# Nanobody mutations against a Lactobacillales FeS cluster biogenesis protein

The target is an FeS cluster biogenesis domain-containing protein from Lactobacillales. Its site combines a methionine-rich helical stretch with neighbouring loops and several acidic side chains.

Target sequence: MEIWFSETAKDKLLKLMNEKGLTDVFFVMDYADGDSPFYDEGGGCHCQVNEKYHLVILKKEEESTLHRKFDKLLETNLGKVYVSSRYEMMFDQKNVVDYSVDKYGFYLKSEAGILSMRLNIDFIA

Starting nanobody: EVQLVESGGGLVQPGRSLTLSCAASGFTSSIYTMGWYRQAPGKQRELVAAIGPRGTRYADSVKGRFTISRDNAKNSIYLQMNSLRPEDTALYYCAAYVLIGPGKFYWGQGTQVTVSS

The predicted pose of the binder on its target:
Amino acid sequence: MEIWFSETAKDKLLKLMNEKGLTDVFFVMDYADGDSPFYDEGGGCHCQVNEKYHLVILKKEEESTLHRKFDKLLETNLGKVYVSSRYEMMFDQKNVVDYSVDKYGFYLKSEAGILSMRLNIDFIA
Amino acid sequence: EVQLVESGGGLVQPGRSLTLSCAASGFTSSIYTMGWYRQAPGKQRELVAAIGPRGTRYADSVKGRFTISRDNAKNSIYLQMNSLRPEDTALYYCAAYVLIGPGKFYWGQGTQVTVSS
């Protein structure tokens, strides 16, 4: 599987990271279910497939303590993205993080359609 | 009791075909997606094929040779494996994902496929 960032999404993420003073980061793309360290227990109903996709931004120093489920490294046009090999079937072959300027913010799409109209962006301090 | 039971594995010669089956039982909620993973000795478990509401997906190494299908009435999936190669030798696992609540993966025990002369 592959993950890529559209130019619009890349530019927006870099701007957000700069605003937070983050200069050396890596990413996790997670399908965050009840077994995920990034599962949002305080959110609303998580019964829809498109509500569980999370892009997590972590500081480089945290890479050595990354949860063992994130066992597959993808090189992308924005840097390192870790994924769970177990959860690959929740993604498609080529997955693109995109940004909707007018309506949706970040979303996740693929060759088969839209995986999530609302990609959650989590900055871990 | 929720179970996934694989069958159809065996020893076959290169270039031959096998059909794997996976029967799902005991599920009280609809299964969103099902798939086949495989693991060779000393290798990481890898996705082979998946079938769900968005359609089918295949690993590049099996595309054009393997076909996944689903029988919703029997709550079963199948993997037709044609033109088998020695590198297809692995323990093949059925997987199912149920969305209800926090979501959960279910795994079978695996069925061995060995491709050797």

The site centres on target residues R86 to D92, including E88, M89 and M90, and extends to loops around D33 and V49. Numbering is sequential along each chain and follows no antibody scheme. All structures and binding effects described here come from computational prediction, not from experiment.

## Trial 1: A95→L + G101→K

In the binder's CDR3, A95 rests against target M89, while G101 only grazes target H46, C47 and K52. The pair of mutations is predicted to be severely damaging. No reliable pose emerges. Leucine may crowd M89, but its effect cannot be separated from the lysine's.

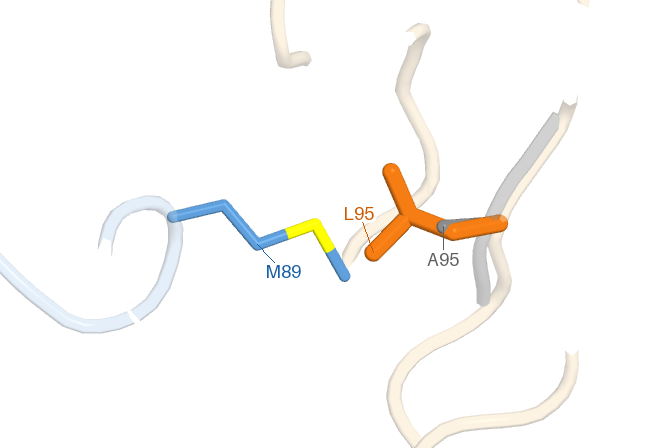
A95→L overlaid on the earlier pose beside target M89, with the old side chain gray, the new one orange and target residues blue. Throughout, dashed lines are the polar contacts of just the one model drawn; some don't hold up in repeat predictions, and the text doesn't count them.

## Trial 2: A95→W

The same alanine against target M89 now changes alone. Predicted affinity is far lower than for the starting design, and the complex cannot be modelled with confidence. Both substitutions at this position are consistent with too little room for a bulky side chain.

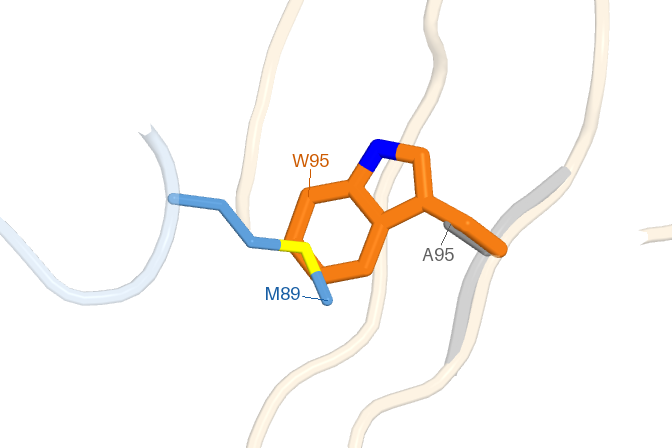
A95→W overlaid on the earlier pose beside target M89.

## Trial 3: Y32→L

Binder Y32, in CDR1, lies against target V49 and M90. Leucine is predicted to be deleterious. It keeps V49 but loses M90, probably because it cannot span both as the ring does, and contacts gained elsewhere do not compensate.

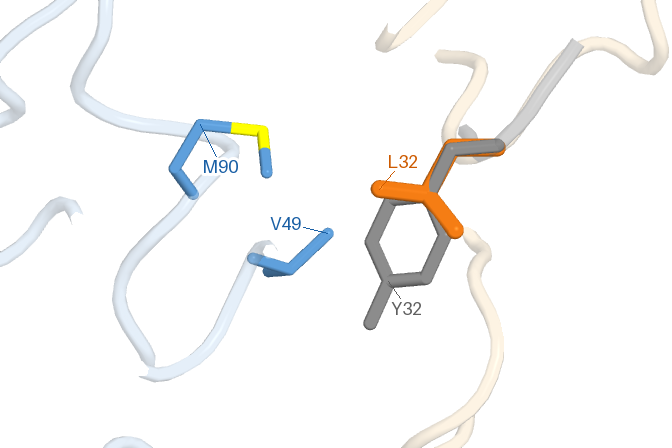
Y32→L with target V49 and M90.

## Trial 4: R54→D + R57→E

In CDR2, binder R54 forms a salt bridge with target D92 and touches L115. Binder R57 pairs with target E88, leans on D92 and hydrogen-bonds to the E88 and F91 backbone. Reversing both charges is predicted to be highly damaging, leaving no credible pose. Repulsion from the target's carboxylates is a likely cause, though the blame cannot be divided between the mutations.

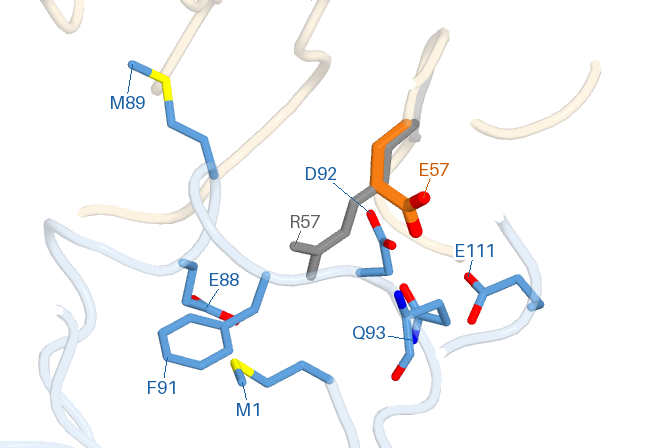
R57→E overlaid on the earlier pose near target E88, F91 and D92.

## Trial 5: P102→R

Binder P102, in CDR3, shares a backbone hydrogen bond with target G34. Arginine is predicted to be beneficial, and this variant replaces the starting design as the current lead. The bond persists, and R102 also packs against target G34 and Y39, while binder Y97 settles onto target D33. The added packing plausibly explains the gain.

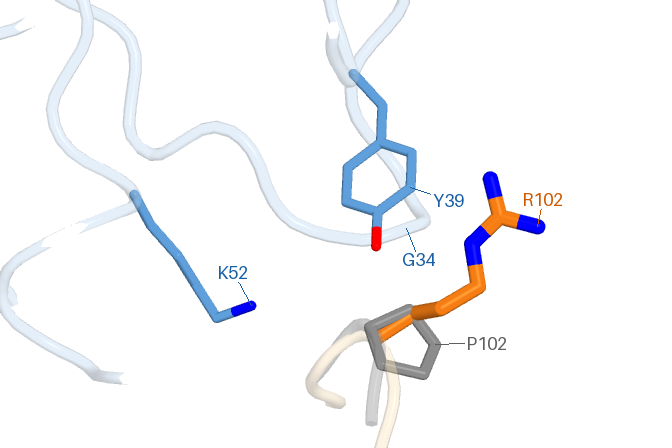
P102→R with target G34, Y39 and K52.

## Trial 6: A96→L + R102→S

Binder A96, in CDR3, scarcely reaches target M89, while R102 lies against target G34 and Y39. Predicted affinity is lower than for the current lead. L96 remains marginal to the interface, S102 trades the arginine's contacts for a backbone hydrogen bond to target H46, and binder Y32 loses target M90. Lost packing may be responsible, and either mutation could contribute.

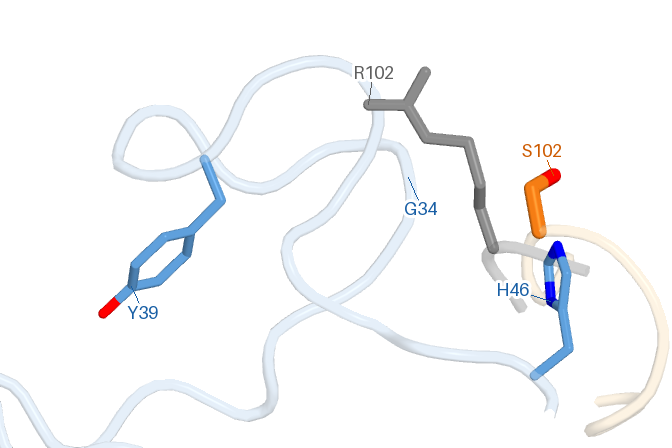
R102→S with target G34, Y39 and H46.

## Trial 7: A96→K + R102→M

Lysine replaces the alanine near target M89, and methionine replaces the arginine on target G34 and Y39. The combination is predicted to be strongly deleterious. Without a dependable pose, contacts cannot explain this. Position 96 usually faces into the nanobody fold, where a long, charged side chain might fit poorly.

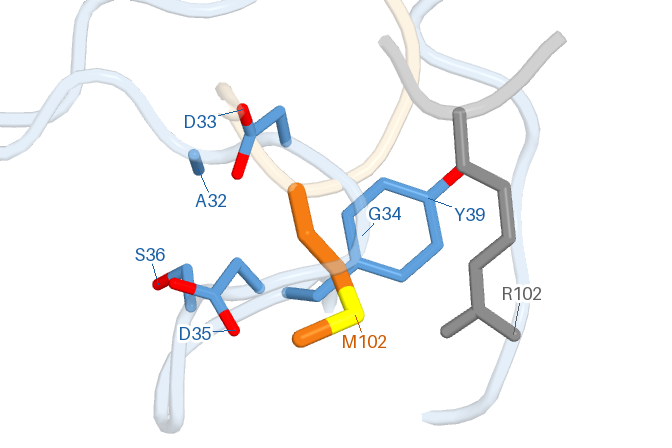
R102→M overlaid on the earlier pose near target D33, G34 and Y39.

## Trial 8: A96→Y + R102→V

Binder A96, at the fringe of target M89, becomes aromatic, while R102, on target G34 and Y39, becomes short and branched. Predicted affinity is much lower, and no convincing complex forms. Every variant enlarging A96 fares worse, suggesting limited space, but each also removes R102.

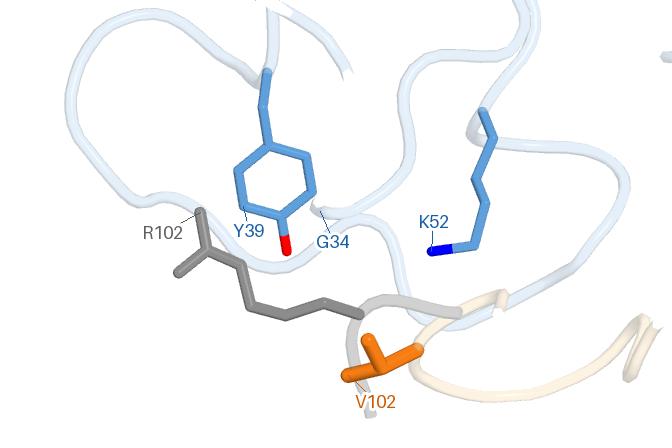
R102→V overlaid on the earlier pose near target G34, Y39 and K52.

## Trial 9: T33→A + G52→R

In the current lead, CDR1 residue T33 touches target M89 and M90, while CDR2 residue G52 has no consistent partner. Together the mutations are predicted to be highly advantageous, and both join R102 in the current lead.

Binder R52 hydrogen-bonds to the backbone of target M89 and F91, packs against M89 and forms a salt bridge with D92. Binder A33 only brushes M89. CDR3 also adjusts: the backbones of R102 and G103 bond to target K52 and G34 respectively, while A95 loses target M89 and F105 loses target R86. The arginine's network may drive the gain, with alanine perhaps making room, but neither mutation is tested alone here.

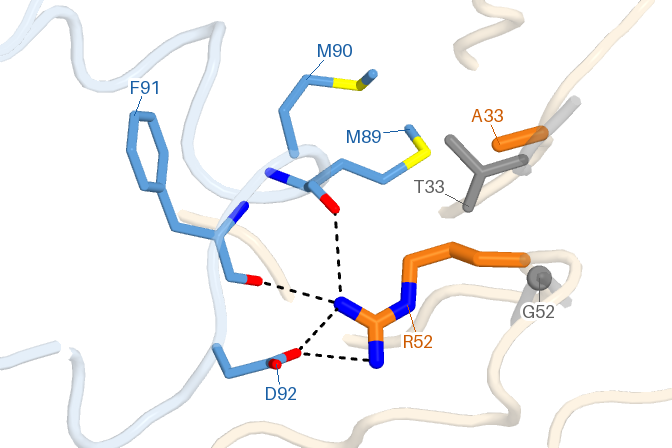
G52→R and T33→A with target M89, M90, F91 and D92.

## Trial 10: R57→N

Binder R57 engages target E88 through both charge and backbone, and also contacts F91 and D92. Asparagine is predicted to be damaging. It retains the F91 bond and D92 packing but loses both links to E88, which suggests that length and positive charge matter here.

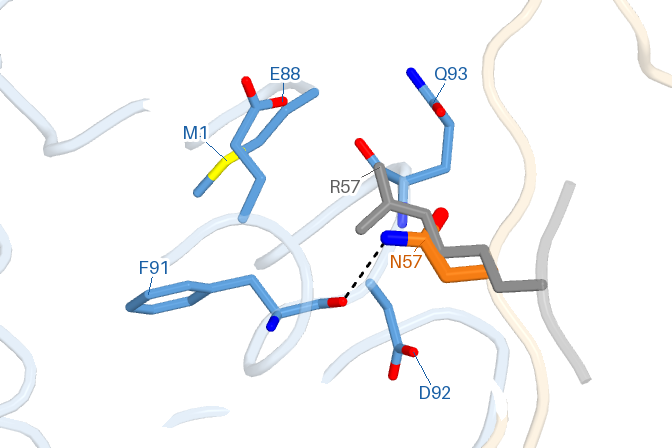
R57→N with target E88, F91 and D92.

## Trial 11: R57→S + F105→W

Binder R57 contacts target E88, F91 and D92, and CDR3 residue F105 covers target Y87, M89 and M90. With both replaced, predicted affinity is far lower. S57 merely skims target Q93, whereas W105 packs against target R86, Y87 and M89 and hydrogen-bonds to Y87. Binder Y37 also loses its bond to the M89 backbone. Losing the arginine's network is a likely cause, in line with trial 10, although tryptophan may add to the cost.

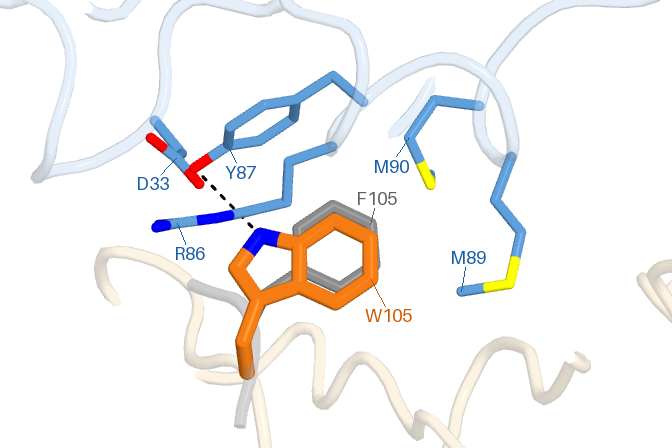
F105→W with target R86, Y87, M89 and M90.

## Trial 12: L99→H + F105→H

In CDR3, L99 touches target V49, and F105 sits on target Y87, M89 and M90. The two histidines are predicted to be neutral and are not carried forward. H99 keeps V49 and adds a backbone bond to target K52. H105 keeps Y87 and bonds to the target R86 backbone but leaves both methionines. New polar contacts may roughly offset those lost here and elsewhere.

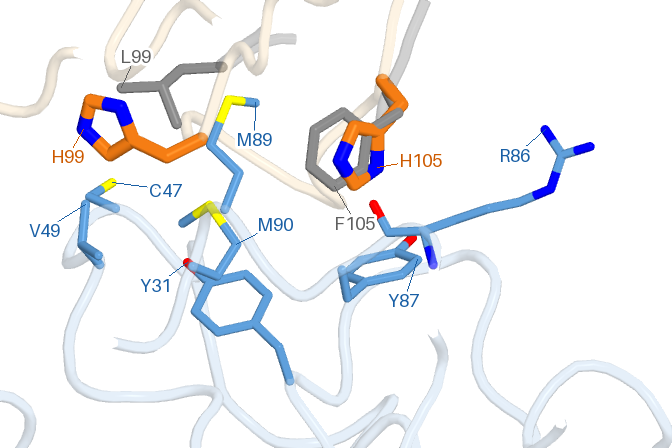
F105→H and L99→H with target V49, R86, Y87 and M89.

## Trial 13: R102→G

In the current lead, binder R102 now packs against and hydrogen-bonds to target H46, while its backbone bonds to target K52. Removing the side chain is predicted to be deleterious. Glycine makes backbone bonds to target G34 and K52 but loses H46. That loss, or a more flexible loop, could explain the result.

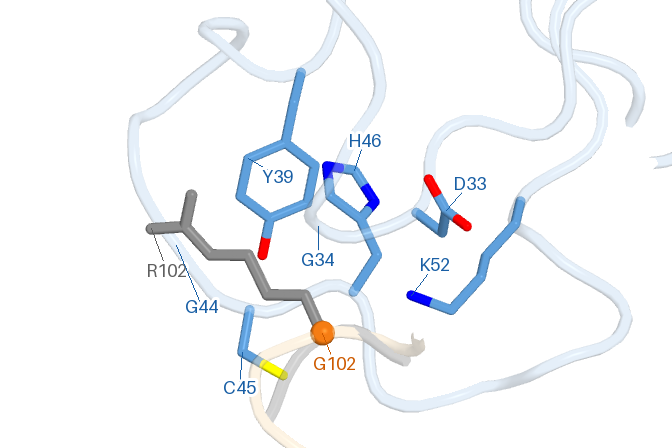
R102→G with target G34, H46 and K52.

## Trial 14: R52→Y

Binder R52 bonds to the backbone of target M89 and F91 and pairs with D92. Predicted affinity is lower with tyrosine. Y52 preserves the bond and packing at M89 but loses F91 and D92, and binder R54 loses target M90 and L115. A neutral hydroxyl apparently cannot replace a charged group that donates several hydrogen bonds.

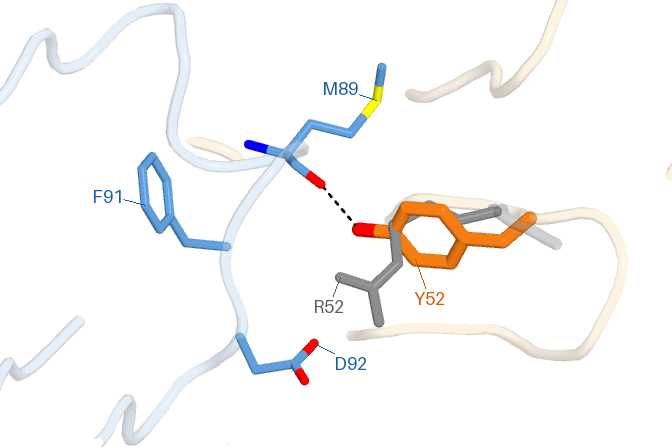
R52→Y with target M89, F91 and D92.

## Trial 15: R54→V

Binder R54 bonds to the backbone of target M90 and F91, forms a salt bridge with D92 and rests on L115. This mutation is predicted to be damaging. Valine makes no lasting target contact, presumably because it is too short and its side chain offers neither charge nor hydrogen bonds.

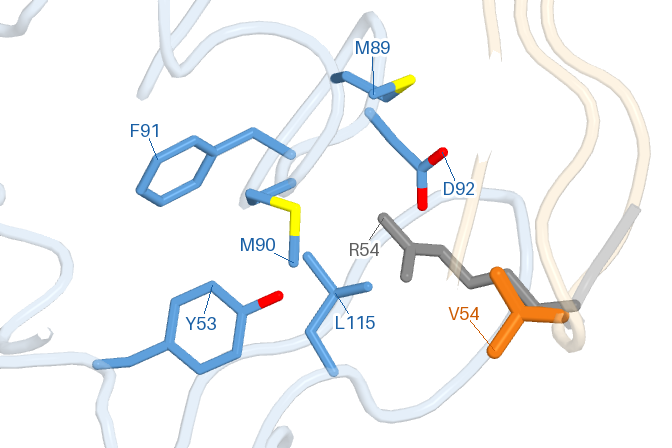
R54→V with target M90, F91, D92 and L115.

## Trial 16: M34→I

Binder M34, in CDR1, has only glancing contact with target M89. Isoleucine is predicted to be tolerated, with no clear gain, so the current lead stands. I34 is just as peripheral, and this conservative swap probably changes little that the target encounters.

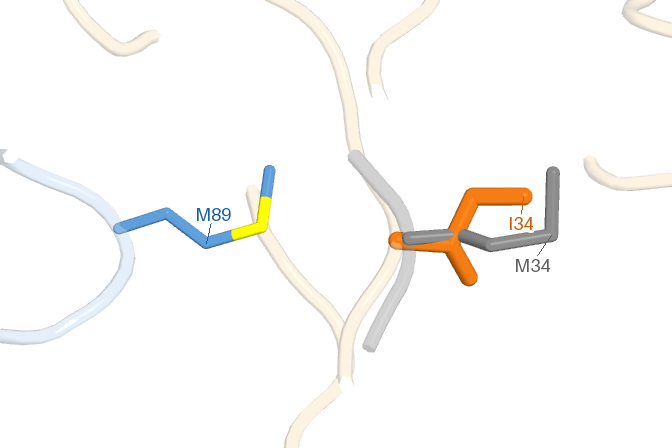
M34→I with target M89.

## The design with T33→A + G52→R + P102→R

The best design carries these three mutations. Its interface is modelled with confidence, and its predicted affinity is far higher than that of the starting nanobody.

Final sequence: EVQLVESGGGLVQPGRSLTLSCAASGFTSSIYAMGWYRQAPGKQRELVAAIRPRGTRYADSVKGRFTISRDNAKNSIYLQMNSLRPEDTALYYCAAYVLIGRGKFYWGQGTQVTVSS

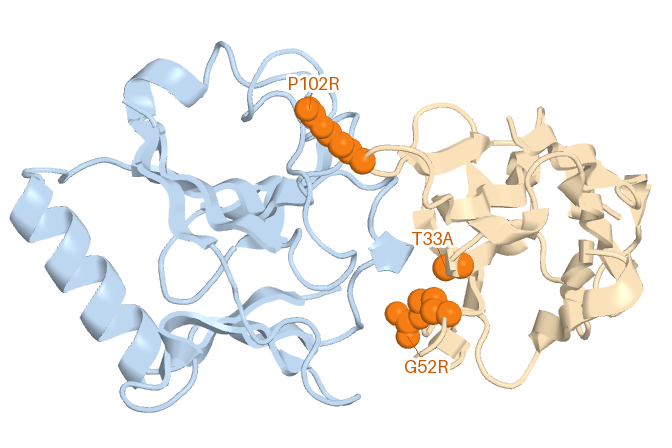
The final complex, with the target pale blue, the binder pale orange and the side chains that differ from the start as orange spheres.

## What this target wants from a binder

The predictions favor arginines at binder positions 52, 54 and 57, where long, positive side chains reach target E88, D92 and the backbone between them. R52 is favored alongside a small A33. Arginine is also the best residue tried at binder position 102, although its partners vary between models.

Around the target's methionines, the models favor aromatic Y32 over leucine. Binder Y97 and framework residues Y37, L47 and W107 also supply packing, but remain untested. Positions 99 and 105 accept histidine together, and position 34 accepts isoleucine.

The predictions argue against acidic or neutral replacements for the CDR2 arginines and against bulk at binder A95. Keeping A96 small is prudent too, though that evidence comes only from paired mutations.